The target is a hemerythrin domain-containing protein from Pseudomonadota, shown here as a sequence that may be one domain of it: MSQISQYMTQDHRACDERFASAEEAVSTQDWESAAVQFEGFQQAMERHLGMEEETLFPEFEQATGNTMGPTQMMRMEHEQMRDLIRQLAAALHAQDVDTYLGVSETLLIMMQQHNVKEEQILYPMTDQALGGTDVLDRMQQR

The starting design is a three-helix minibinder of 63 residues: MLEFLEEFEELARAFFGPPDPEEFFRVMDRILARILEAFRGDRARRREQIRALFRYVRERLAQ

Backbone model:
């Protein structure tokens, strides 16, 4: 696994852990912890998606000339995930355990499938197309 | 996980056979659908099985 794949895959795992921590806090109705953990998850996710949308995807599209392929699909899935995260925020604010856990399951599945596609297909392609560039350094500065 | 042994074996064959990303994701979707149906009344066990599926996938892909 090269530098871009390794960094971004590790960031997926960090987001997964924050997501799980927020879910656990909600499941035990620890609302102070849930608010803190969810904010951490939300911030980690926006940082992750921002690195991809603002730097990684545009650089890949420029280097390969491919703007109608995998990065367009990933951007579409990002918006679906953001919608689910907004629903989680609303459920958290309402202290609605059942809605939060239901939406959380949908997001879990979507995130894991999305992350597998990136880790197994897209990130290896970015390693090949963008290896040796400053793209990784620029993403890490966010 | 024993409840889906045949499906996990199918996923492993798809993963270690000739590369076919569409088949891989189709098998994964089928396993997810089976987990959701099998544990319909038990959200905690569904969550655990979903996480186990993706942990398995990642461990195999790291090899």
């Amino acid at each position: 696994m090269s530098q871009i794949s390794q960094y971004m895959t590790q960031d997926h795992r960090a987001c997964d852990e924050r997501f799980a921590s927020a879910e656990e806090a909600v499941s035990t109705q620890d609302w102070e912890s849930a608010a803190v953990q969810f904010e951490g998850f939300q911030q980690a996710m926006e940082r992750h998606l921002g690195m991809e949308e603002e730097t990684l995807f545009p650089e890949f599209e420029q280097a390969t000339g491919n703007t109608m392929g995998p990065t367009q699909m990933m951007r579409m899935e990002h918006e679906q995930m953001r919608d689910l995260i907004r629903q989680l925020a609303a459920a958290l604010h309402a202290q609605d355990v059942d809605t939060y856990l239901g939406v959380s399951e949908t997001l879990l599945i979507m995130m894991q499938q999305h992350n597998v596609k990136e880790e197994q297909i897209l990130y290896p392609m970015t390693d090949q197309a963008l290896g040796g560039t400053d793209v990784l350094d620029r993403m890490q500065q966010r | 996980m024993l409840e889906f042994l045949e499906e996990f074996e199918e996923l492993a064959r798809a993963f270690f056979g000739p590369p076919d990303p569409e088949e891989f994701f189709r098998v994964m979707d089928r396993i997810l659908a089976r987990i959701l149906e099998a544990f319909r009344g038990d959200r905690a066990r569904r969550r655990e099985q979903i996480r186990a599926l993706f942990r398995y996938v990642r461990e195999r892909l790291a090899q």

The site lies on the target's helices. Its nonpolar residues, Leu101, Leu108, Ile109 and Val116, sit among polar ones such as Gln112, Gln113 and Gln120 and charged ones such as Arg13, Asp16, Glu23, Glu105 and Glu119. The binder meets them mainly with its second and third helices. Every structure and binding outcome here is computed, and none is measured. Each trial changes the best design so far, which we call the template, and is compared with it.

Suppose Ile31→Val were introduced into the binder's second helix. What would happen to its binding? Probably little, according to the prediction. Valine is one carbon smaller, and neither residue keeps a contact with the target. The target's Val116 trades the binder's Phe54 for Arg58 as a packing partner, and the template stays.

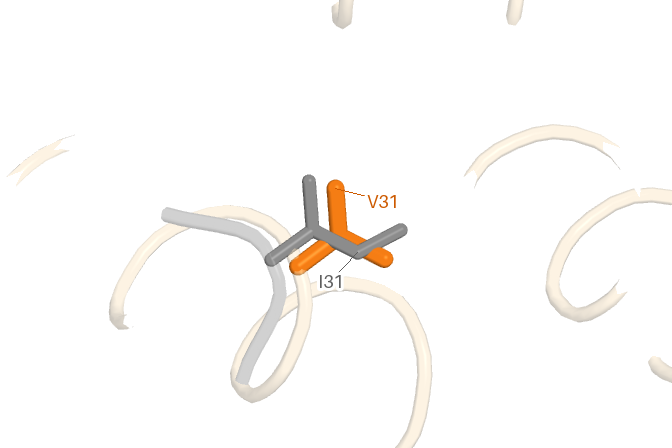
Ile31→Val, with the old side chain gray and the new one orange; target residues, blue in these close-ups, are too distant to appear. Here and below, any dashes link polar atoms that lie close in one sampled model; the text counts only contacts that most of the models share.

What does Arg43→Lys do to predicted binding? Nothing notable. At the start of the third helix, arginine rests against the target's Leu101, while lysine only grazes Glu105. The positive charge survives, and the Leu101 contact appears dispensable in this setting. We keep the template.

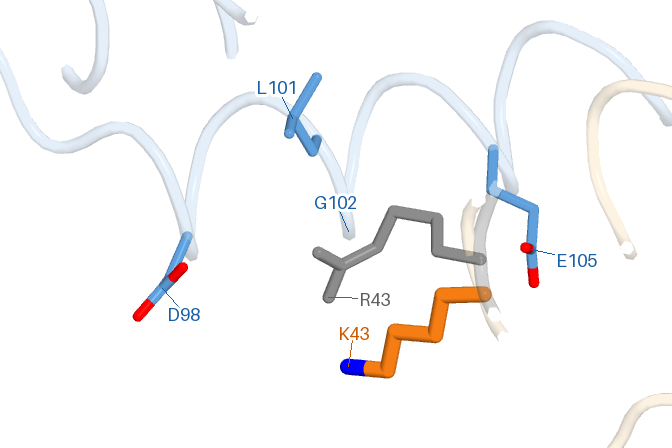
Arg43→Lys beside the target's Asp98, Leu101, Gly102 and Glu105.

Now take Leu61→Ala, in the binder's tail. What happens to binding? It is predicted to stay put, and so does the template. Leucine lies against the target's Gln120, which alanine scarcely reaches. A nonpolar side chain on a polar residue at the rim probably contributes little.

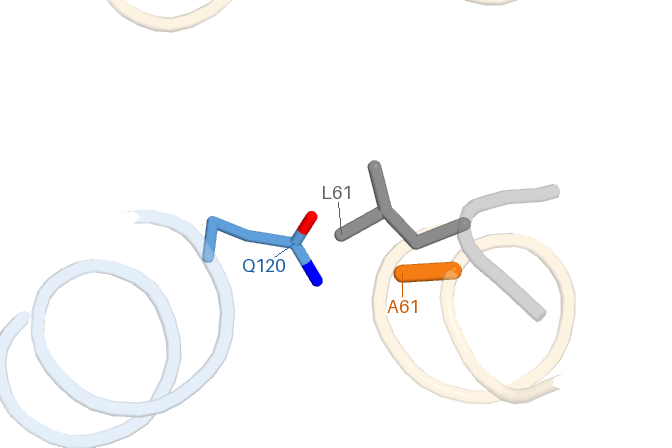
Leu61→Ala beside the target's Gln120.

Is the variant with Pro21→Arg, Phe25→Gln and Phe54→Arg predicted to be the better binder? No, it is predicted to be far worse, and is dropped. In the template, Pro21 brushes the target's Ile121, Phe25 covers Val116 and Lys117, and Phe54 lies across Gln112, Gln113 and Val116. The variant cannot be placed reliably, so its contacts are unknown. Exchanging aromatic rings for polar groups plausibly removes the cover over Val116, though no single change can be blamed.

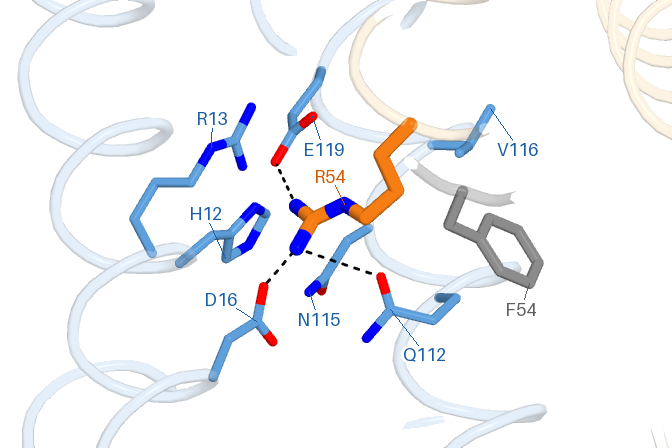
Phe54→Arg among target residues including Asp16, Gln112, Val116 and Glu119.

Does the Phe15→Arg variant lose affinity for the target? No, it gains predicted affinity and becomes the template. Neither residue at this first-helix position holds a target contact, and elsewhere Leu32 leaves the target's Gln113 and Phe54 leaves Val116. The contacts do not explain the gain, although added positive charge might suit a site rich in acids.

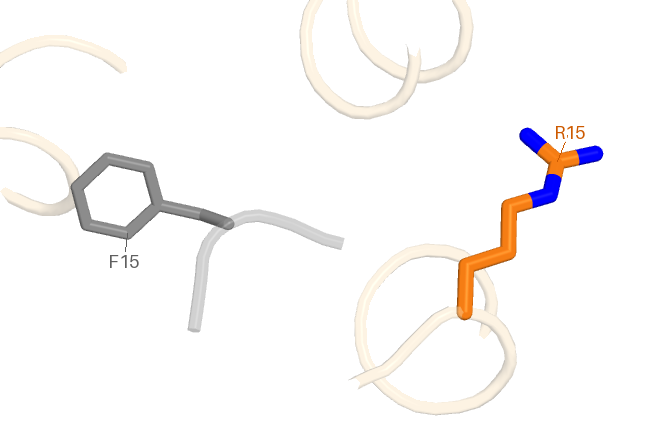
Phe15→Arg, with the old binder laid onto the new pose and no target residue near enough to draw.

What is your verdict on Arg46→Tyr, Ile50→Leu and Phe54→Glu together: a help, a hindrance, or neither? A severe hindrance in the prediction, and we leave them behind. All lie along the third helix, where Arg46 forms a salt bridge with the target's Glu105, Ile50 sits on Glu105, Leu108 and Ile109, and Phe54 meets Gln112 and Gln113. No trustworthy arrangement emerges for the variant. Tyrosine cannot supply the salt bridge, and glutamate would bring negative charge near the target's Asp16, so either could contribute, as could the reshaped side chain at 50.

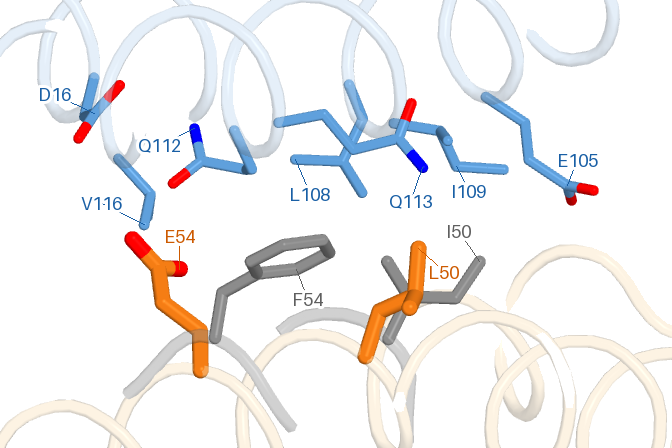
Phe54→Glu and Ile50→Leu laid onto the earlier design's pose, near the target's Asp16, Leu108, Ile109, Gln112 and Val116.

Suppose we introduced Arg51→Met, Phe54→Leu and Leu61→Ile. What would happen? Predicted binding would hardly change, so the template stands. Methionine gives up arginine's salt bridge to the target's Glu23, keeps Leu108, and reaches Ile109 and Gln112. Leu54 retains Gln112 and Gln113 and adds Val116, while Ile61 still meets Gln120. The binder shifts, gaining contacts through Pro21 and Glu22 but losing Asp29's hydrogen bond to the target's Gln113. Set beside the arginine and glutamate variants, this suggests that position 54 needs nonpolar bulk more than a ring.

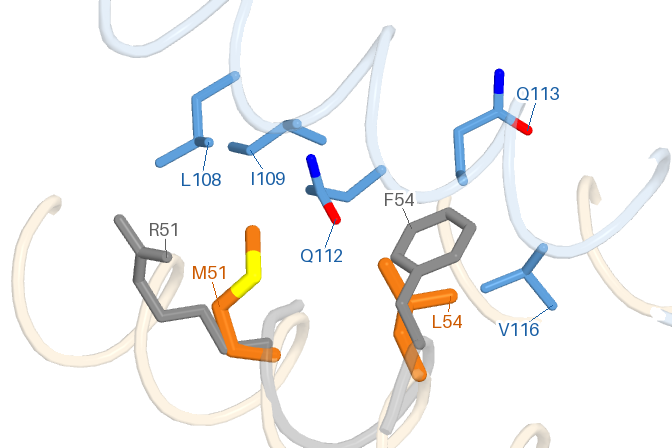
Phe54→Leu and Arg51→Met, with the old binder laid onto the new pose, near the target's Leu108, Ile109, Gln112, Gln113 and Val116.

What do Phe16→Arg, Asp29→Arg and Arg47→Leu do to binding? They strengthen it in the model, and all enter the template. Position 16 stays clear of the target. Arg29 loses aspartate's hydrogen bond to Gln113, and Leu47 exchanges a salt bridge with Glu23 for packing against Glu105. Meanwhile the binder's Phe24 and Arg58 settle on the target's Val116, and Arg58 moves away from the like charge of Arg13. Better packing and a more positive binder may outweigh the lost polar bonds, but we cannot divide the credit.

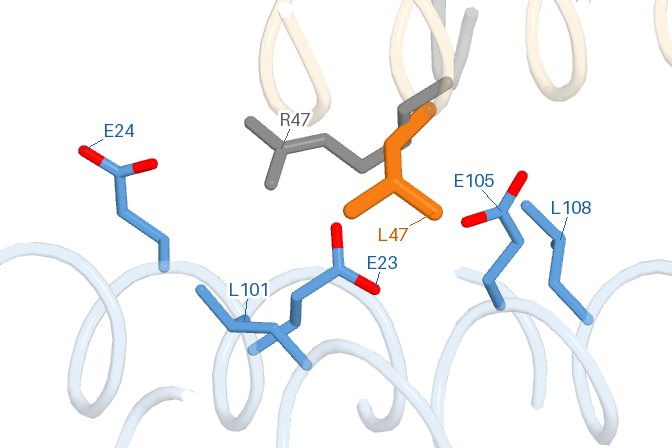
Arg47→Leu near the target's Glu23, Leu101, Glu105 and Leu108.

Next comes Leu36→Ile, in the second helix. Where does predicted binding go? It stays level, and the template keeps leucine. Both isomers merely skim the target's Glu105, so moving the branch point has little to disturb.

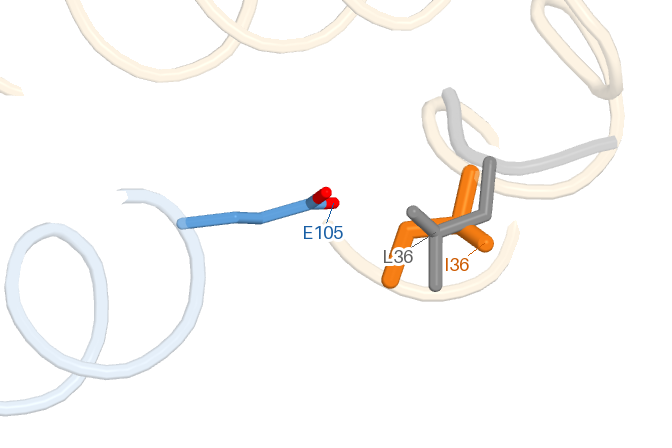
Leu36→Ile beside the target's Glu105.

Is Arg55→Phe predicted to give the better binder? Yes, and it is carried forward. Neither side chain at this third-helix position has a lasting target contact. Elsewhere, Leu47 gains packing on the target's Glu23 while Arg46 loses packing on Glu105, which hardly explains the result. The ring may support the binder's own fold. Since this change removes a positive charge, charge alone cannot be our rule.

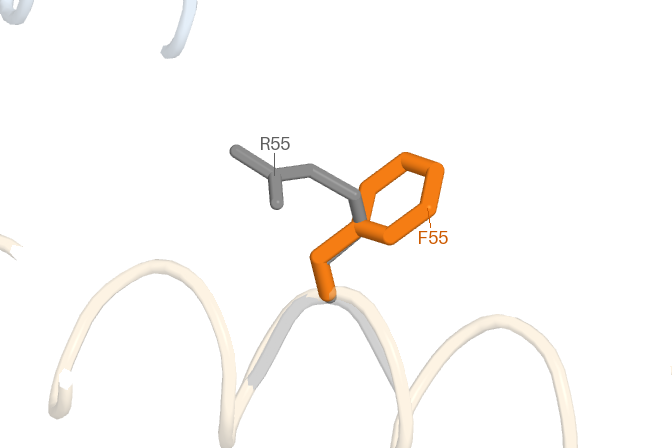
Arg55→Phe, with no target residue close enough to draw.

Do Pro21→Asn, Phe25→Leu and Ile50→Met together cost affinity? Yes, a great deal of predicted affinity is lost, and they are discarded. Pro21 lies on the target's Ile121 and Phe25 on Gln113, Val116 and Lys117, but neither replacement holds any contact. Met50 keeps Leu108 and Ile109 and adds Glu105. The likeliest reading is that the start of the second helix loses its grip, though methionine could also fit less well.

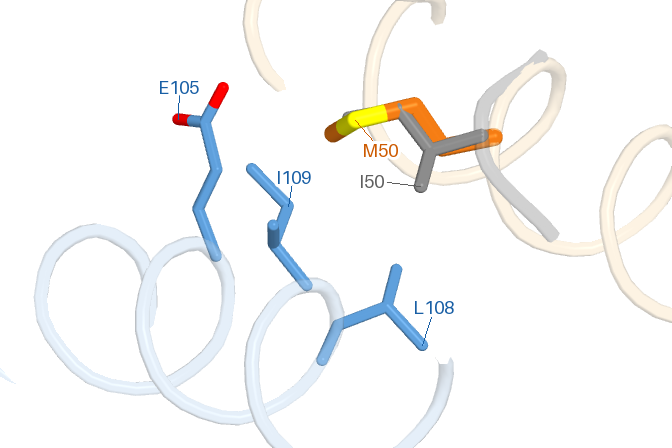
Ile50→Met against the target's Glu105, Leu108 and Ile109.

Would you call Arg34→Glu a help, a hindrance, or neither? A hindrance to predicted binding, so arginine stays. Neither residue at this second-helix position engages the target, leaving no contact to explain the loss. Reversing the charge might weaken long-range attraction to the target's acids or upset charge pairing within the binder.

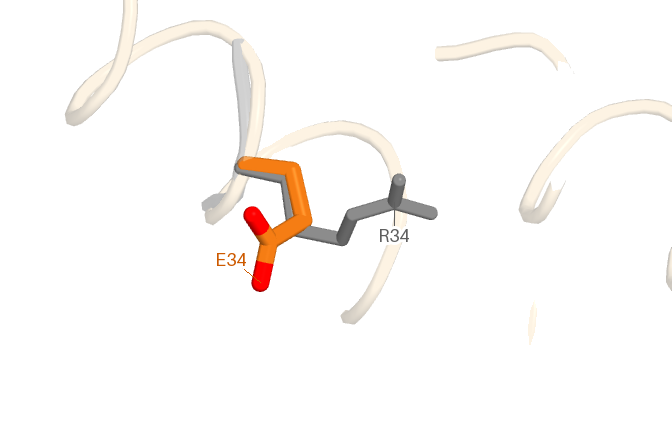
Arg34→Glu, with no target residue within drawing distance.

Suppose the binder received Phe25→Trp, Arg43→Leu and Leu47→His. What would follow? Probably much the same binding, the model says, and the template is retained. Tryptophan keeps the target's Gln113 and Val116 but loses Lys117. Leu43 stays on Leu101 without arginine's salt bridge to Asp98. His47 adds hydrogen bonds to Glu23 and Glu105, where leucine only packs, and reaches Leu101, Ser104 and Leu108. Gains and losses may cancel here; a busier interface need not be a better one.

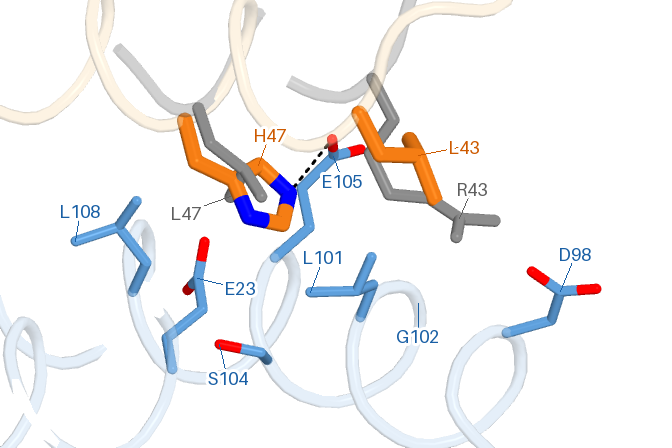
Leu47→His and Arg43→Leu near the target's Glu23, Asp98, Leu101, Glu105 and Leu108.

What do Ala14→Met, Val27→Ala and Gln49→Ala, one in each helix, do to predicted binding? They strengthen it, giving us a new template. None of these positions holds a target contact before or after. Yet Arg15 now hydrogen-bonds to the target's Gln120, Leu36 meets Ile109, and Arg43 pairs with Glu23, while Phe24, Leu47 and Leu61 each give up packing. Alanine favors helices and methionine may fill space in the bundle, so the group perhaps acts by adjusting how the binder presents its surface.

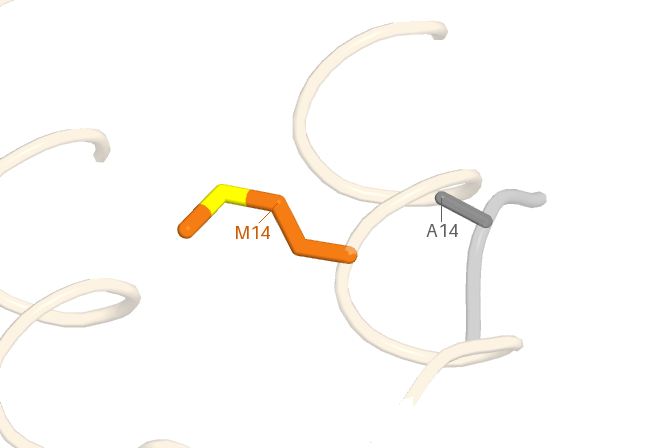
Ala14→Met, with the old binder laid onto the new pose and no target residue close enough to show.

Now consider Asp20→Thr, in the loop before the second helix. What happens to binding? It is predicted to decrease, and we keep aspartate. Neither residue makes steady contact with the target, but the binder's distant Arg43 loses its salt bridge to the target's Glu23. Aspartate often caps the start of a helix; threonine can too, but may suit this particular turn less well.

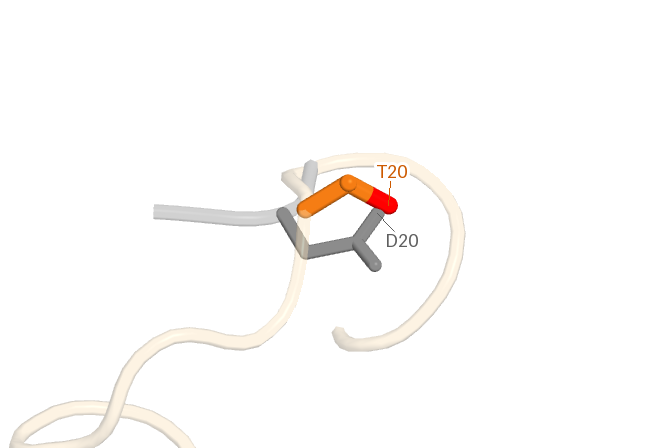
Asp20→Thr, with no target residue near enough to appear.

Is the variant with Arg26→Ala, Leu36→Ile and Glu37→Thr predicted to be better? No, it is comparable, and is not adopted. Along the second helix, positions 26 and 37 remain out of contact, while Ile36 only brushes the target's Ile109, on which leucine packs. That contact seems minor, and removing an acid along with a base leaves the net charge unchanged.

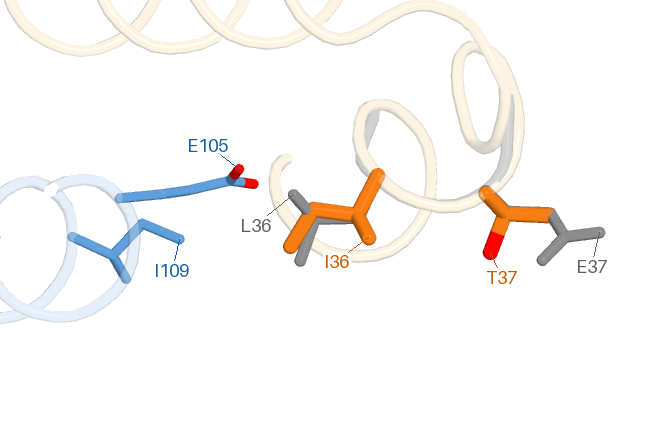
Leu36→Ile and Glu37→Thr near the target's Glu105 and Ile109.

Does the Met28→Leu variant lose affinity? No, predicted affinity is preserved, and the template is unchanged. Methionine reaches from the second helix to the target's Val116, and the shorter leucine does not. Other binder residues, including Phe25 and Phe54, also cover that valine, which may make the loss affordable.

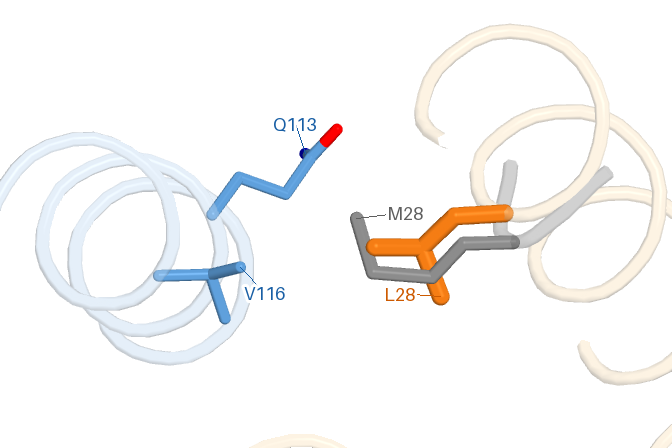
Met28→Leu near the target's Gln113 and Val116.

How would you judge Leu2→Ser, Glu6→Pro and Glu48→Ala: help, hindrance, or neither? Neither, as far as the prediction goes, so the template stays. Old and new residues alike stand clear of the target. Proline usually disrupts a helix, but so early in the first one it may do little harm.

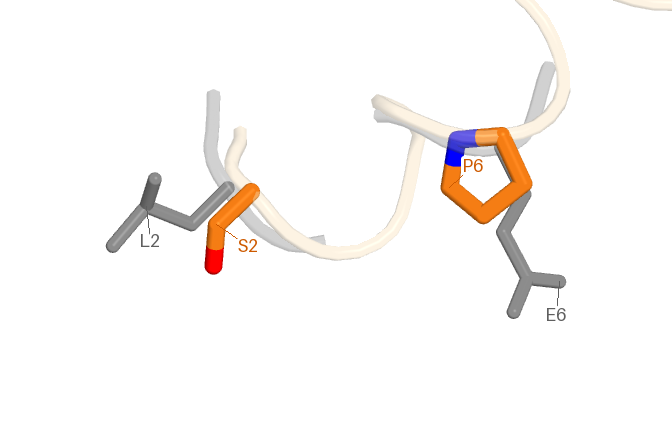
Leu2→Ser and Glu6→Pro, with no target residue close enough to draw.

Suppose we made Ala49→Gln, Phe55→Ala and Ala62→Ser. What would happen to binding? It would be expected to weaken sharply, and the changes are set aside. Positions 49 and 55 remain out of contact, and serine loses alanine's faint touch on the target's Gln120. Elsewhere, the binder's Arg43 exchanges its bonds to Glu23, Glu105 and the Leu101 backbone for a salt bridge with Asp98, and Arg58 approaches the target's like-charged Arg13. Losing the ring that helped by itself at 55 may unsettle the third helix, though the other changes could share the blame.

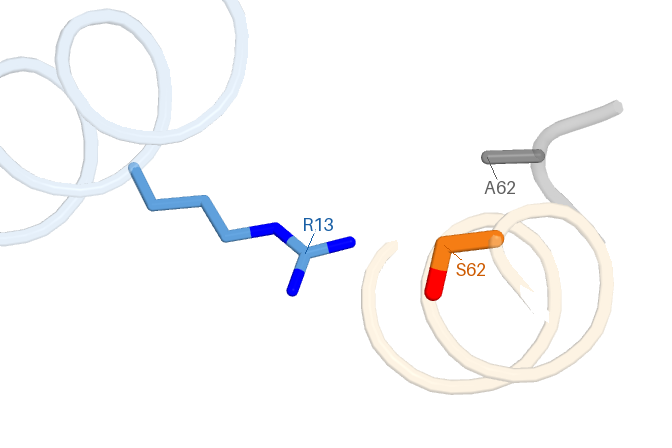
Ala62→Ser, with the old binder laid onto the new pose, near the target's Arg13.

The best design overall carries Ala14→Met, Phe15→Arg, Phe16→Arg, Val27→Ala, Asp29→Arg, Arg47→Leu, Gln49→Ala and Arg55→Phe. It is predicted to bind far better than the start, with a confidently modelled interface, and its sequence is: MLEFLEEFEELARMRRGPPDPEEFFRAMRRILARILEAFRGDRARRLEAIRALFFYVRERLAQ

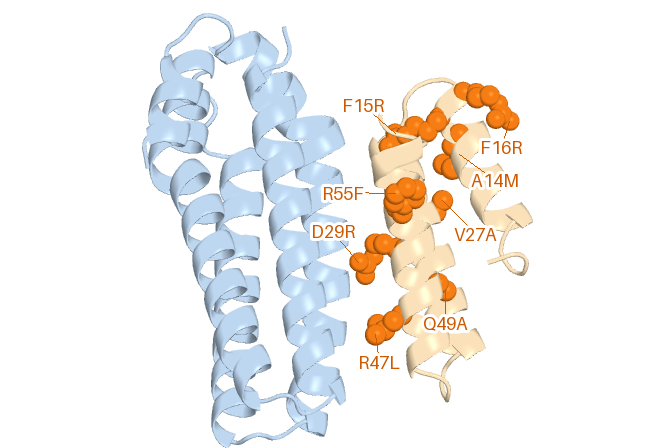
The final complex, with the target pale blue, the binder pale orange and side chains that differ from the start as orange spheres.

What, then, does this target want? The predictions favor a nonpolar center: the binder's Ile50 on the target's Leu108 and Ile109, Phe54 or a leucine across Gln112, Gln113 and Val116, and an aromatic residue at 25 over Val116. Around it, the best model pairs binder arginines with target acids: Arg43 with Glu23 and Glu105, Arg46 with Glu105, and Arg58 with Asp16 and Glu119. At the edge, the binder's Glu59 pairs with the target's Arg13, and Arg15 hydrogen-bonds to Gln120. Positions 28, 36, 43 and 61 appear more forgiving.

The predictions also favor Phe55, Asp20 and Arg34, each supported by a single-change trial despite making no steady target contact. They argue against glutamate at 34 or threonine at 20 and, on the less certain evidence of grouped changes, against a charge at 54, replacing Ile50, or removing Pro21 together with the ring at 25.